The target is Dephospho-CoA kinase/protein folding accessory domain-containing protein.

Target sequence: MDLGVTRGEVVLSEYQESWVKEFDKVKEEILSVTSLSPDNIQHIGSTSIQGLMAKPVIDIAIGVDDYEDMDENFYKSLSGIGIYRLRVERDDEIVLAKFKDNQFQVHTHFIHLVDKNGAKWNELIKFRDYLRKNEDAKLEYMTLKKSLSSLYAEDRAKYTDSKEAFVKSIINKR

Starting nanobody, numbered sequentially along its chain: QVQLVETGGGLVQPGGSLRLSCTASGFTISYYPATWYRQAPGKQRELVAVIIFVDGRINYTDSVRGRFTISRDNTKNMVYLQMNSLKPEDTAVYYCNVLSDDSWGQGTQVTVSS

Every structure and effect described here is a computed prediction, and none comes from a measurement.

What does p.Phe27Tyr + p.Tyr32Asn + p.Asn97Ser do to the starting binder, our first template? In CDR1, Phe27 rests on target Arg87 and Tyr32 lies along the target's Arg85–Arg87 loop, while Asn97 in CDR3 hydrogen-bonds to target Arg7. The predicted effect is strongly negative. Tyr27 and Asn32 bond to the loop's backbone, but Ser97 hardly reaches Arg7 and the binder shifts position. No single substitution can be blamed.

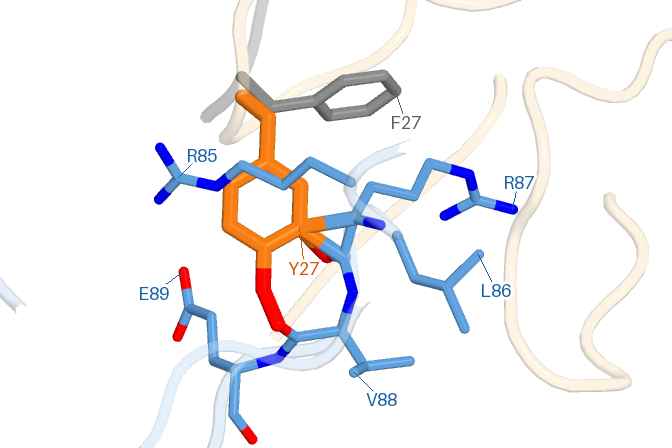
Binder p.Phe27Tyr near target Arg85 to Glu89, with the old side chain overlaid in gray, the new one orange and target residues blue. Dashes in these pictures mark polar contacts in a single prediction; the text follows the consensus of the predictions, so the two can differ.

How does p.Pro33Leu fare, where a CDR1 proline touches target Tyr84? Its predicted effect is positive, and it joins the template. Leu33 reaches both Tyr84 and target Phe104, while binder Leu99 gains a backbone hydrogen bond to target Arg87, though two other hydrogen bonds disappear. Replacing the rigid proline may let the loops settle better.

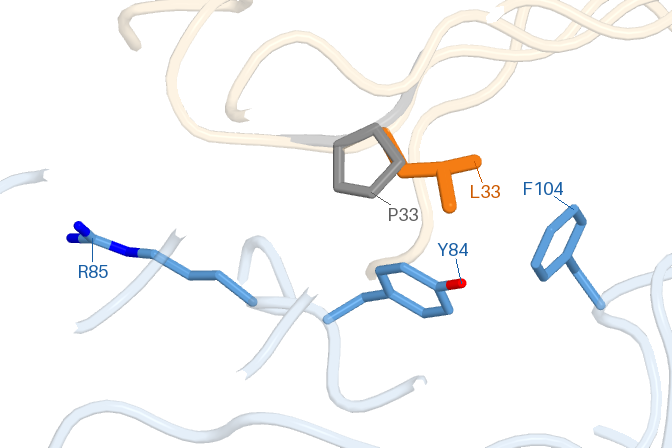
Binder p.Pro33Leu with target Tyr84, Arg85 and Phe104.

What about p.Tyr32Phe, which removes the hydroxyl from the ring lying along target Arg85–Arg87? The predicted effect is negative. Phe32 touches the same residues, so its own contacts do not explain the result. Farther away, binder Arg57 loses a hydrogen bond to target Ser79.

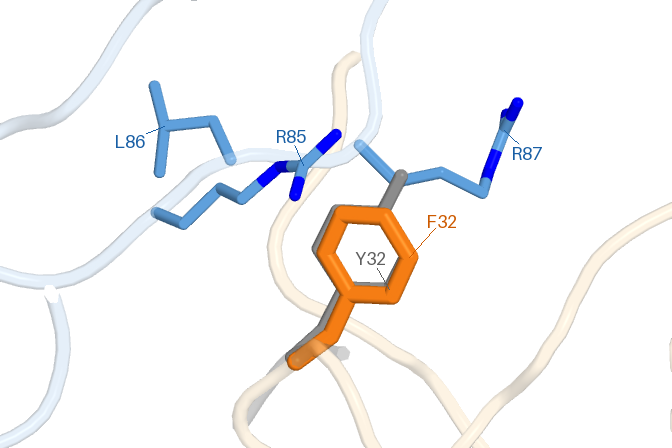
Binder p.Tyr32Phe beside target Arg85, Leu86 and Arg87.

What happens when p.Leu33Val shortens the side chain touching target Tyr84 and Phe104? Here the predicted effect is positive, and Val33 is carried forward. It keeps only the Tyr84 contact, suggesting that a compact fit matters more at this position than reaching both rings.

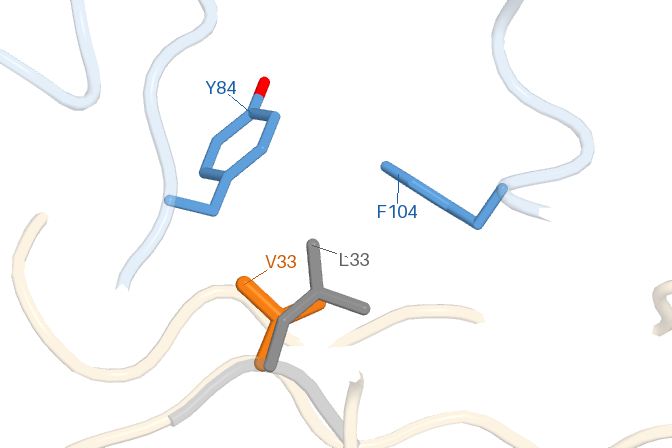
Binder p.Leu33Val with target Tyr84 and Phe104.

How does the template respond to p.Phe27Thr + p.Tyr32Asp + p.Ser100Gln? All three original residues touch target Arg87, with Tyr32 also covering Arg85 and Leu86. The predicted effect is neutral, so the template stays. Asp32 forms a salt bridge and hydrogen bonds with target Arg85, Thr27 meets target Glu89, and Gln100 keeps serine's contacts. New polar interactions may offset the loss of two aromatic rings.

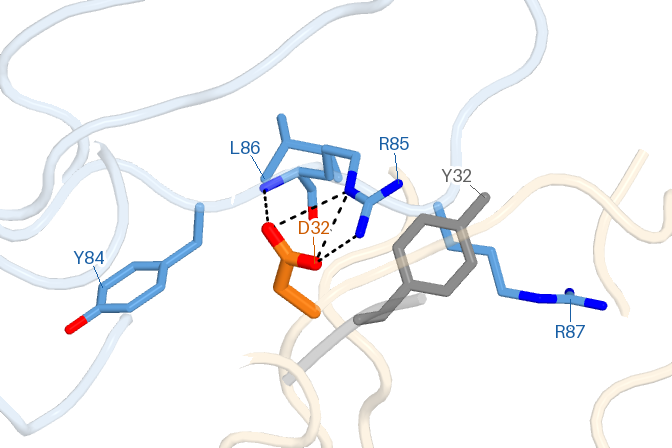
Binder p.Tyr32Asp along target Tyr84 to Arg87.

What comes of p.Asp101Gln, at a CDR3 residue that currently only grazes target Val88, Arg90, His107 and Arg156? Essentially no change is predicted. Gln101 hydrogen-bonds to target Arg7 through its backbone, which requires no glutamine side chain, and Asp101 is retained.

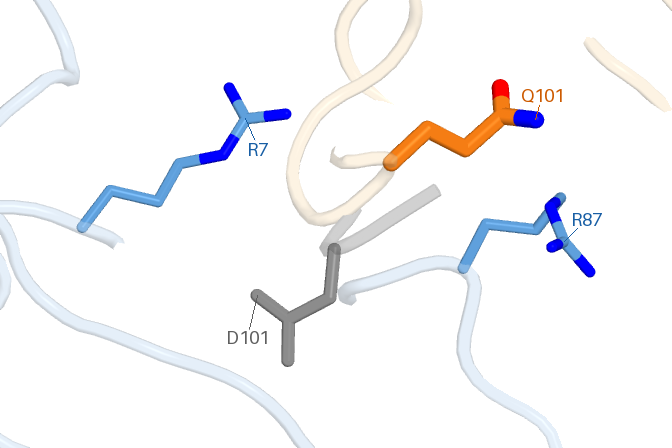
Binder p.Asp101Gln, old overlaid on new, near target Arg7 and Arg87.

And p.Thr28Asn + p.Ser30Gly + p.Ser100Gly? The two CDR1 residues have no lasting target contact, whereas Ser100 leans on target Arg87 and bonds to target Arg7 through its backbone. The predicted effect is positive, and all three enter the template. The new residues make little contact themselves, but binder Asp101 gains a salt bridge to target Arg87, Tyr32 a hydrogen bond to target Arg85, and Tyr31 contact with target Tyr75. Glycine may give its neighbors freedom to settle.

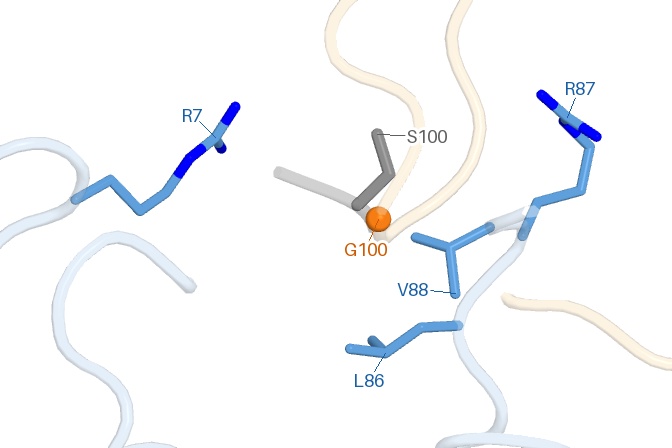
Binder p.Ser100Gly with target Arg7 and Leu86 to Val88.

What if p.Ile52Tyr puts a ring where a CDR2 isoleucine meets target Tyr84? The predicted effect is neutral, and Ile52 stays. Tyr52 also reaches target Phe104, and binder Arg57 gains hydrogen bonds to target Ser79 and Tyr84. There seems to be room for a ring, but little reward.

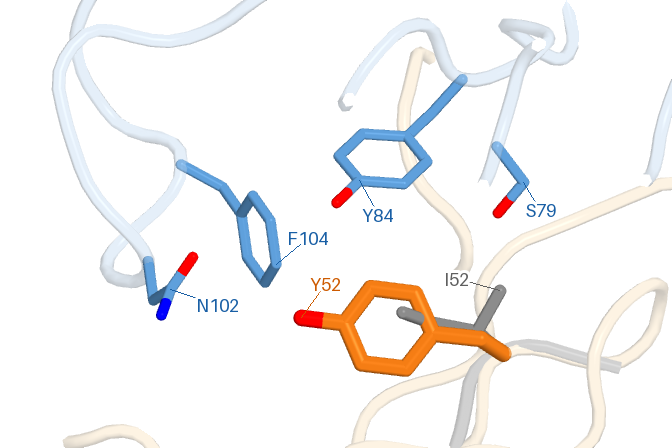
Binder p.Ile52Tyr among target Ser79, Tyr84, Asn102 and Phe104.

What does p.Tyr32Asn do alone, now that Tyr32 both covers target Arg85–Arg87 and hydrogen-bonds to Arg85? Its predicted effect is strongly negative. Asn32 scarcely reaches the loop, probably because a short amide cannot replace the broad surface that tyrosine offers to arginine and leucine.

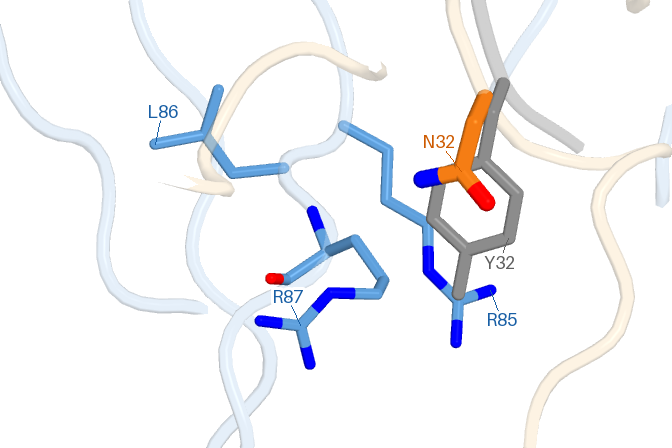
Binder p.Tyr32Asn beside target Arg85, Leu86 and Arg87.

How does p.Val33Met + p.Asp55Asn + p.Leu99Val turn out? Val33 touches target Tyr84, Asp55 in CDR2 meets target Lys76 and Ser79, and Leu99 in CDR3 nestles among target Tyr84, Leu86, Phe99 and Phe104. Together they have a strongly negative predicted effect. Met33 adds Phe104, but Asn55 loses Lys76, and Val99 loses Tyr84 and Leu86. Thinner hydrophobic packing, lost charge near the lysine or bulk at position 33 could each contribute.

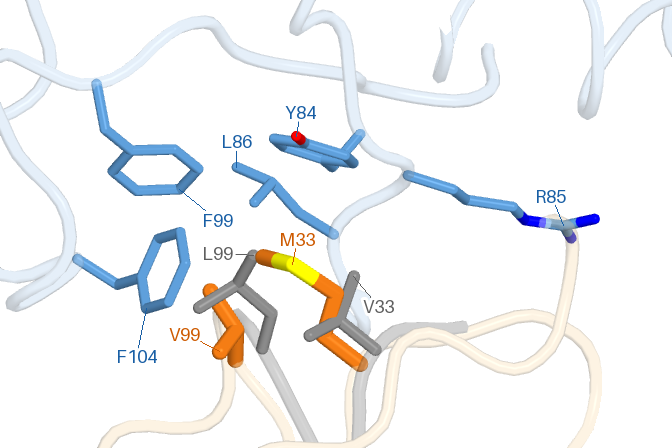
Binder p.Leu99Val + p.Val33Met with target Tyr84, Leu86, Phe99 and Phe104.

What if p.Gly100Ser restores serine where glycine merely brushes target Leu86–Val88? The predicted effect is negative. Ser100 regains its contacts with target Arg7 and Arg87, yet binder Asp101 loses its salt bridge. This reversal isolates Gly100 as useful, perhaps because it lets CDR3 adopt a better shape.

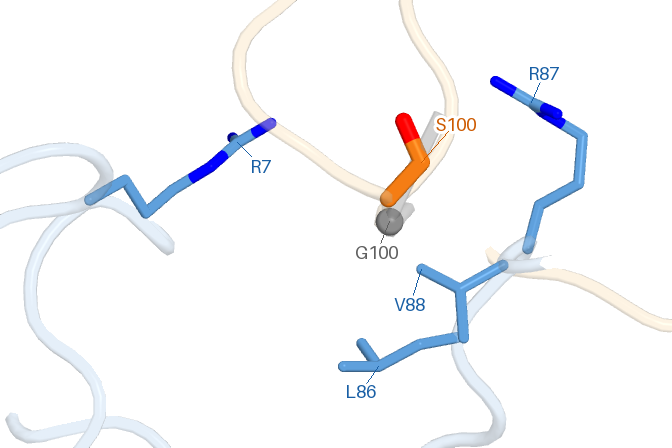
Binder p.Gly100Ser near target Arg7 and Leu86 to Val88.

How does p.Leu99Ile suit the hydrophobic patch that leucine covers, target Tyr84, Leu86, Phe99 and Phe104? The predicted effect is neutral, leaving Leu99 in place. Ile99 keeps both phenylalanines and the backbone bond to target Arg87. It sheds the same contacts as valine did, so those losses alone probably do not explain the earlier triple substitution.

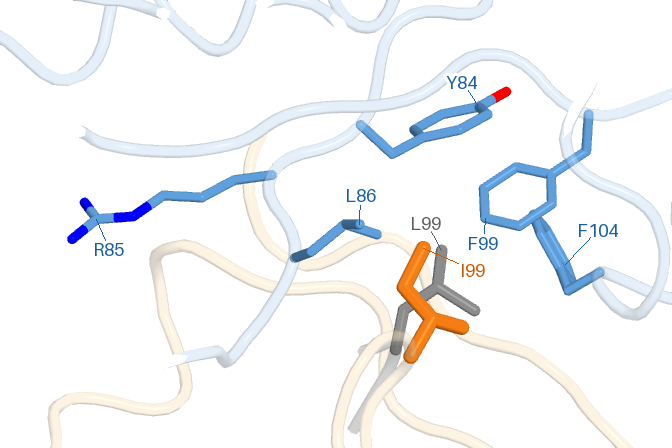
Binder p.Leu99Ile facing target Tyr84, Leu86, Phe99 and Phe104.

What follows from p.Ile52Met + p.Asp55Glu + p.Asp101Ala? Ile52 touches target Tyr84, Asp55 meets target Lys76 and Ser79, and Asp101 pairs with target Arg87. A strongly negative effect is predicted. Met52 adds target Phe104, but Ala101 cannot form the salt bridge, and both Glu55 and binder Arg57 lack their former hydrogen bonds to Ser79. Weakening two polar sites at once may be the cause.

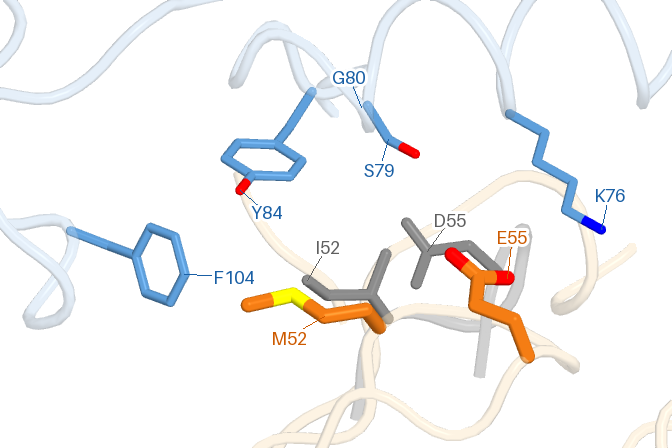
Binder p.Ile52Met + p.Asp55Glu with target Lys76, Ser79, Tyr84 and Phe104.

What does p.Gly30Ala do at a CDR1 position with no persistent target contact? Its predicted effect is neutral, and glycine remains. Ala30 only skims target Glu72, consistent with a place at the interface's edge.

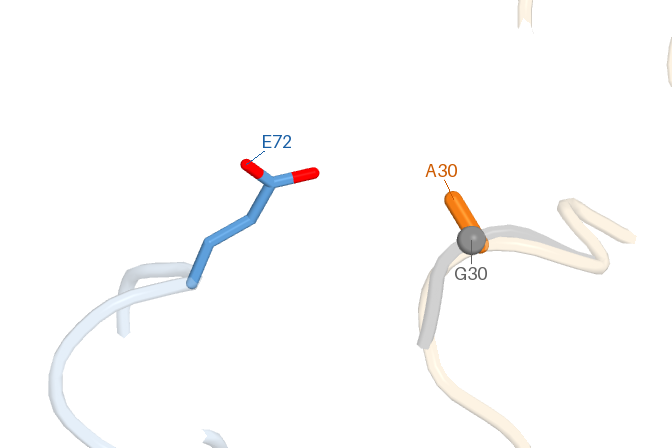
Binder p.Gly30Ala near target Glu72.

What if p.Asp55Glu + p.Asn59Gln + p.Asp101Glu lengthens three polar side chains? Asp55 engages target Lys76 and Ser79, Asn59 grazes target Asn102, and Asp101 pairs with target Arg87. The predicted effect is neutral, and the template is unchanged. Glu55 leaves Lys76 but bonds to Ser79 and target Gly80, Gln59 stays peripheral, and Glu101 keeps the salt bridge. Extra length seems tolerable when these polar bonds survive.

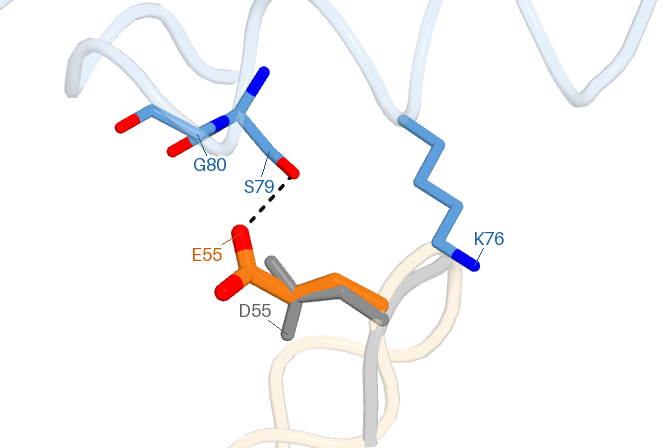
Binder p.Asp55Glu beside target Lys76, Ser79 and Gly80.

How does p.Ile52Leu fare, moving the branch of the side chain against target Tyr84? The predicted effect is negative. Leu52 still touches Tyr84, but binder Tyr31, Leu47 and Asp55 lose contact with target Arg85, Gln103 and Lys76, respectively. Since the larger tyrosine is tolerated, leucine's shape is a likelier cause than its size.

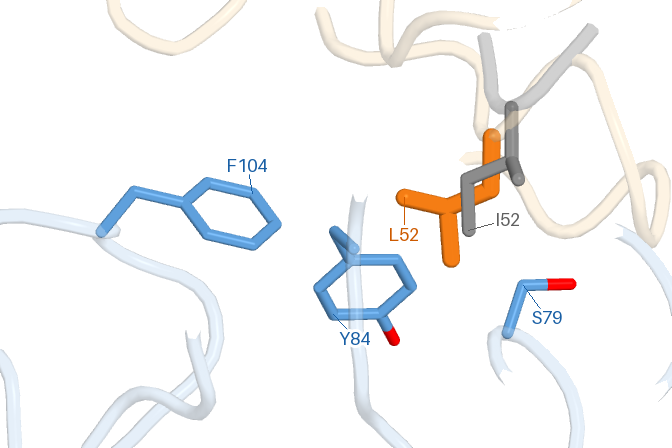
Binder p.Ile52Leu with target Ser79, Tyr84 and Phe104.

What happens when p.Asp101Tyr replaces the acid paired with target Arg87? The predicted effect is neutral, so Asp101 stays. Tyr101 lies against Arg87 and bonds to it backbone to backbone, while binder Tyr32 adds another hydrogen bond to that arginine. These contacts may compensate for the salt bridge.

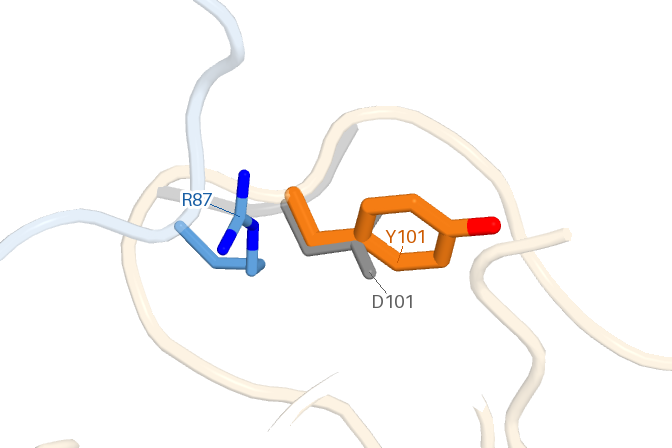
Binder p.Asp101Tyr beside target Arg87.

The best design carries p.Thr28Asn + p.Ser30Gly + p.Pro33Val + p.Ser100Gly, whose combined predicted effect relative to the start is strongly positive.

Final sequence: QVQLVETGGGLVQPGGSLRLSCTASGFNIGYYVATWYRQAPGKQRELVAVIIFVDGRINYTDSVRGRFTISRDNTKNMVYLQMNSLKPEDTAVYYCNVLGDDSWGQGTQVTVSS

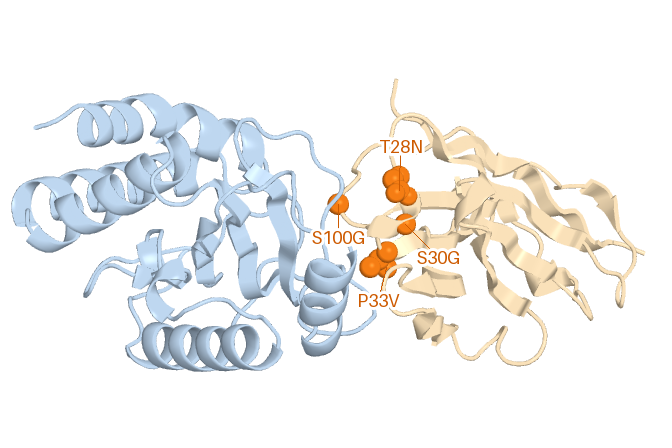
The final complex, with the target pale blue, the binder pale orange and side chains that differ from the start shown as orange spheres.

Against this target, the predictions favor a binder that covers the Arg85–Arg87 loop and the neighboring hydrophobic patch of Tyr84, Phe99 and Phe104. On the binder, that means tyrosine at 32, a compact valine at 33, isoleucine or tyrosine at 52, leucine or isoleucine at 99, and glycine at 100. Around this core, the best model has binder Asp55 and Arg57 hydrogen-bonding to target Ser79, Asp102 pairing with target Arg7, and Asp101 with target Arg87, where glutamate or tyrosine also serves.

The predictions disfavor lone changes to asparagine or phenylalanine at binder position 32, leucine at 52 or serine at 100, as well as the combination that weakens the target Ser79 and Arg87 sites together. Added contacts alone are a poor guide: at positions 33 and 100, a smaller side chain that touches less gives the better predicted result.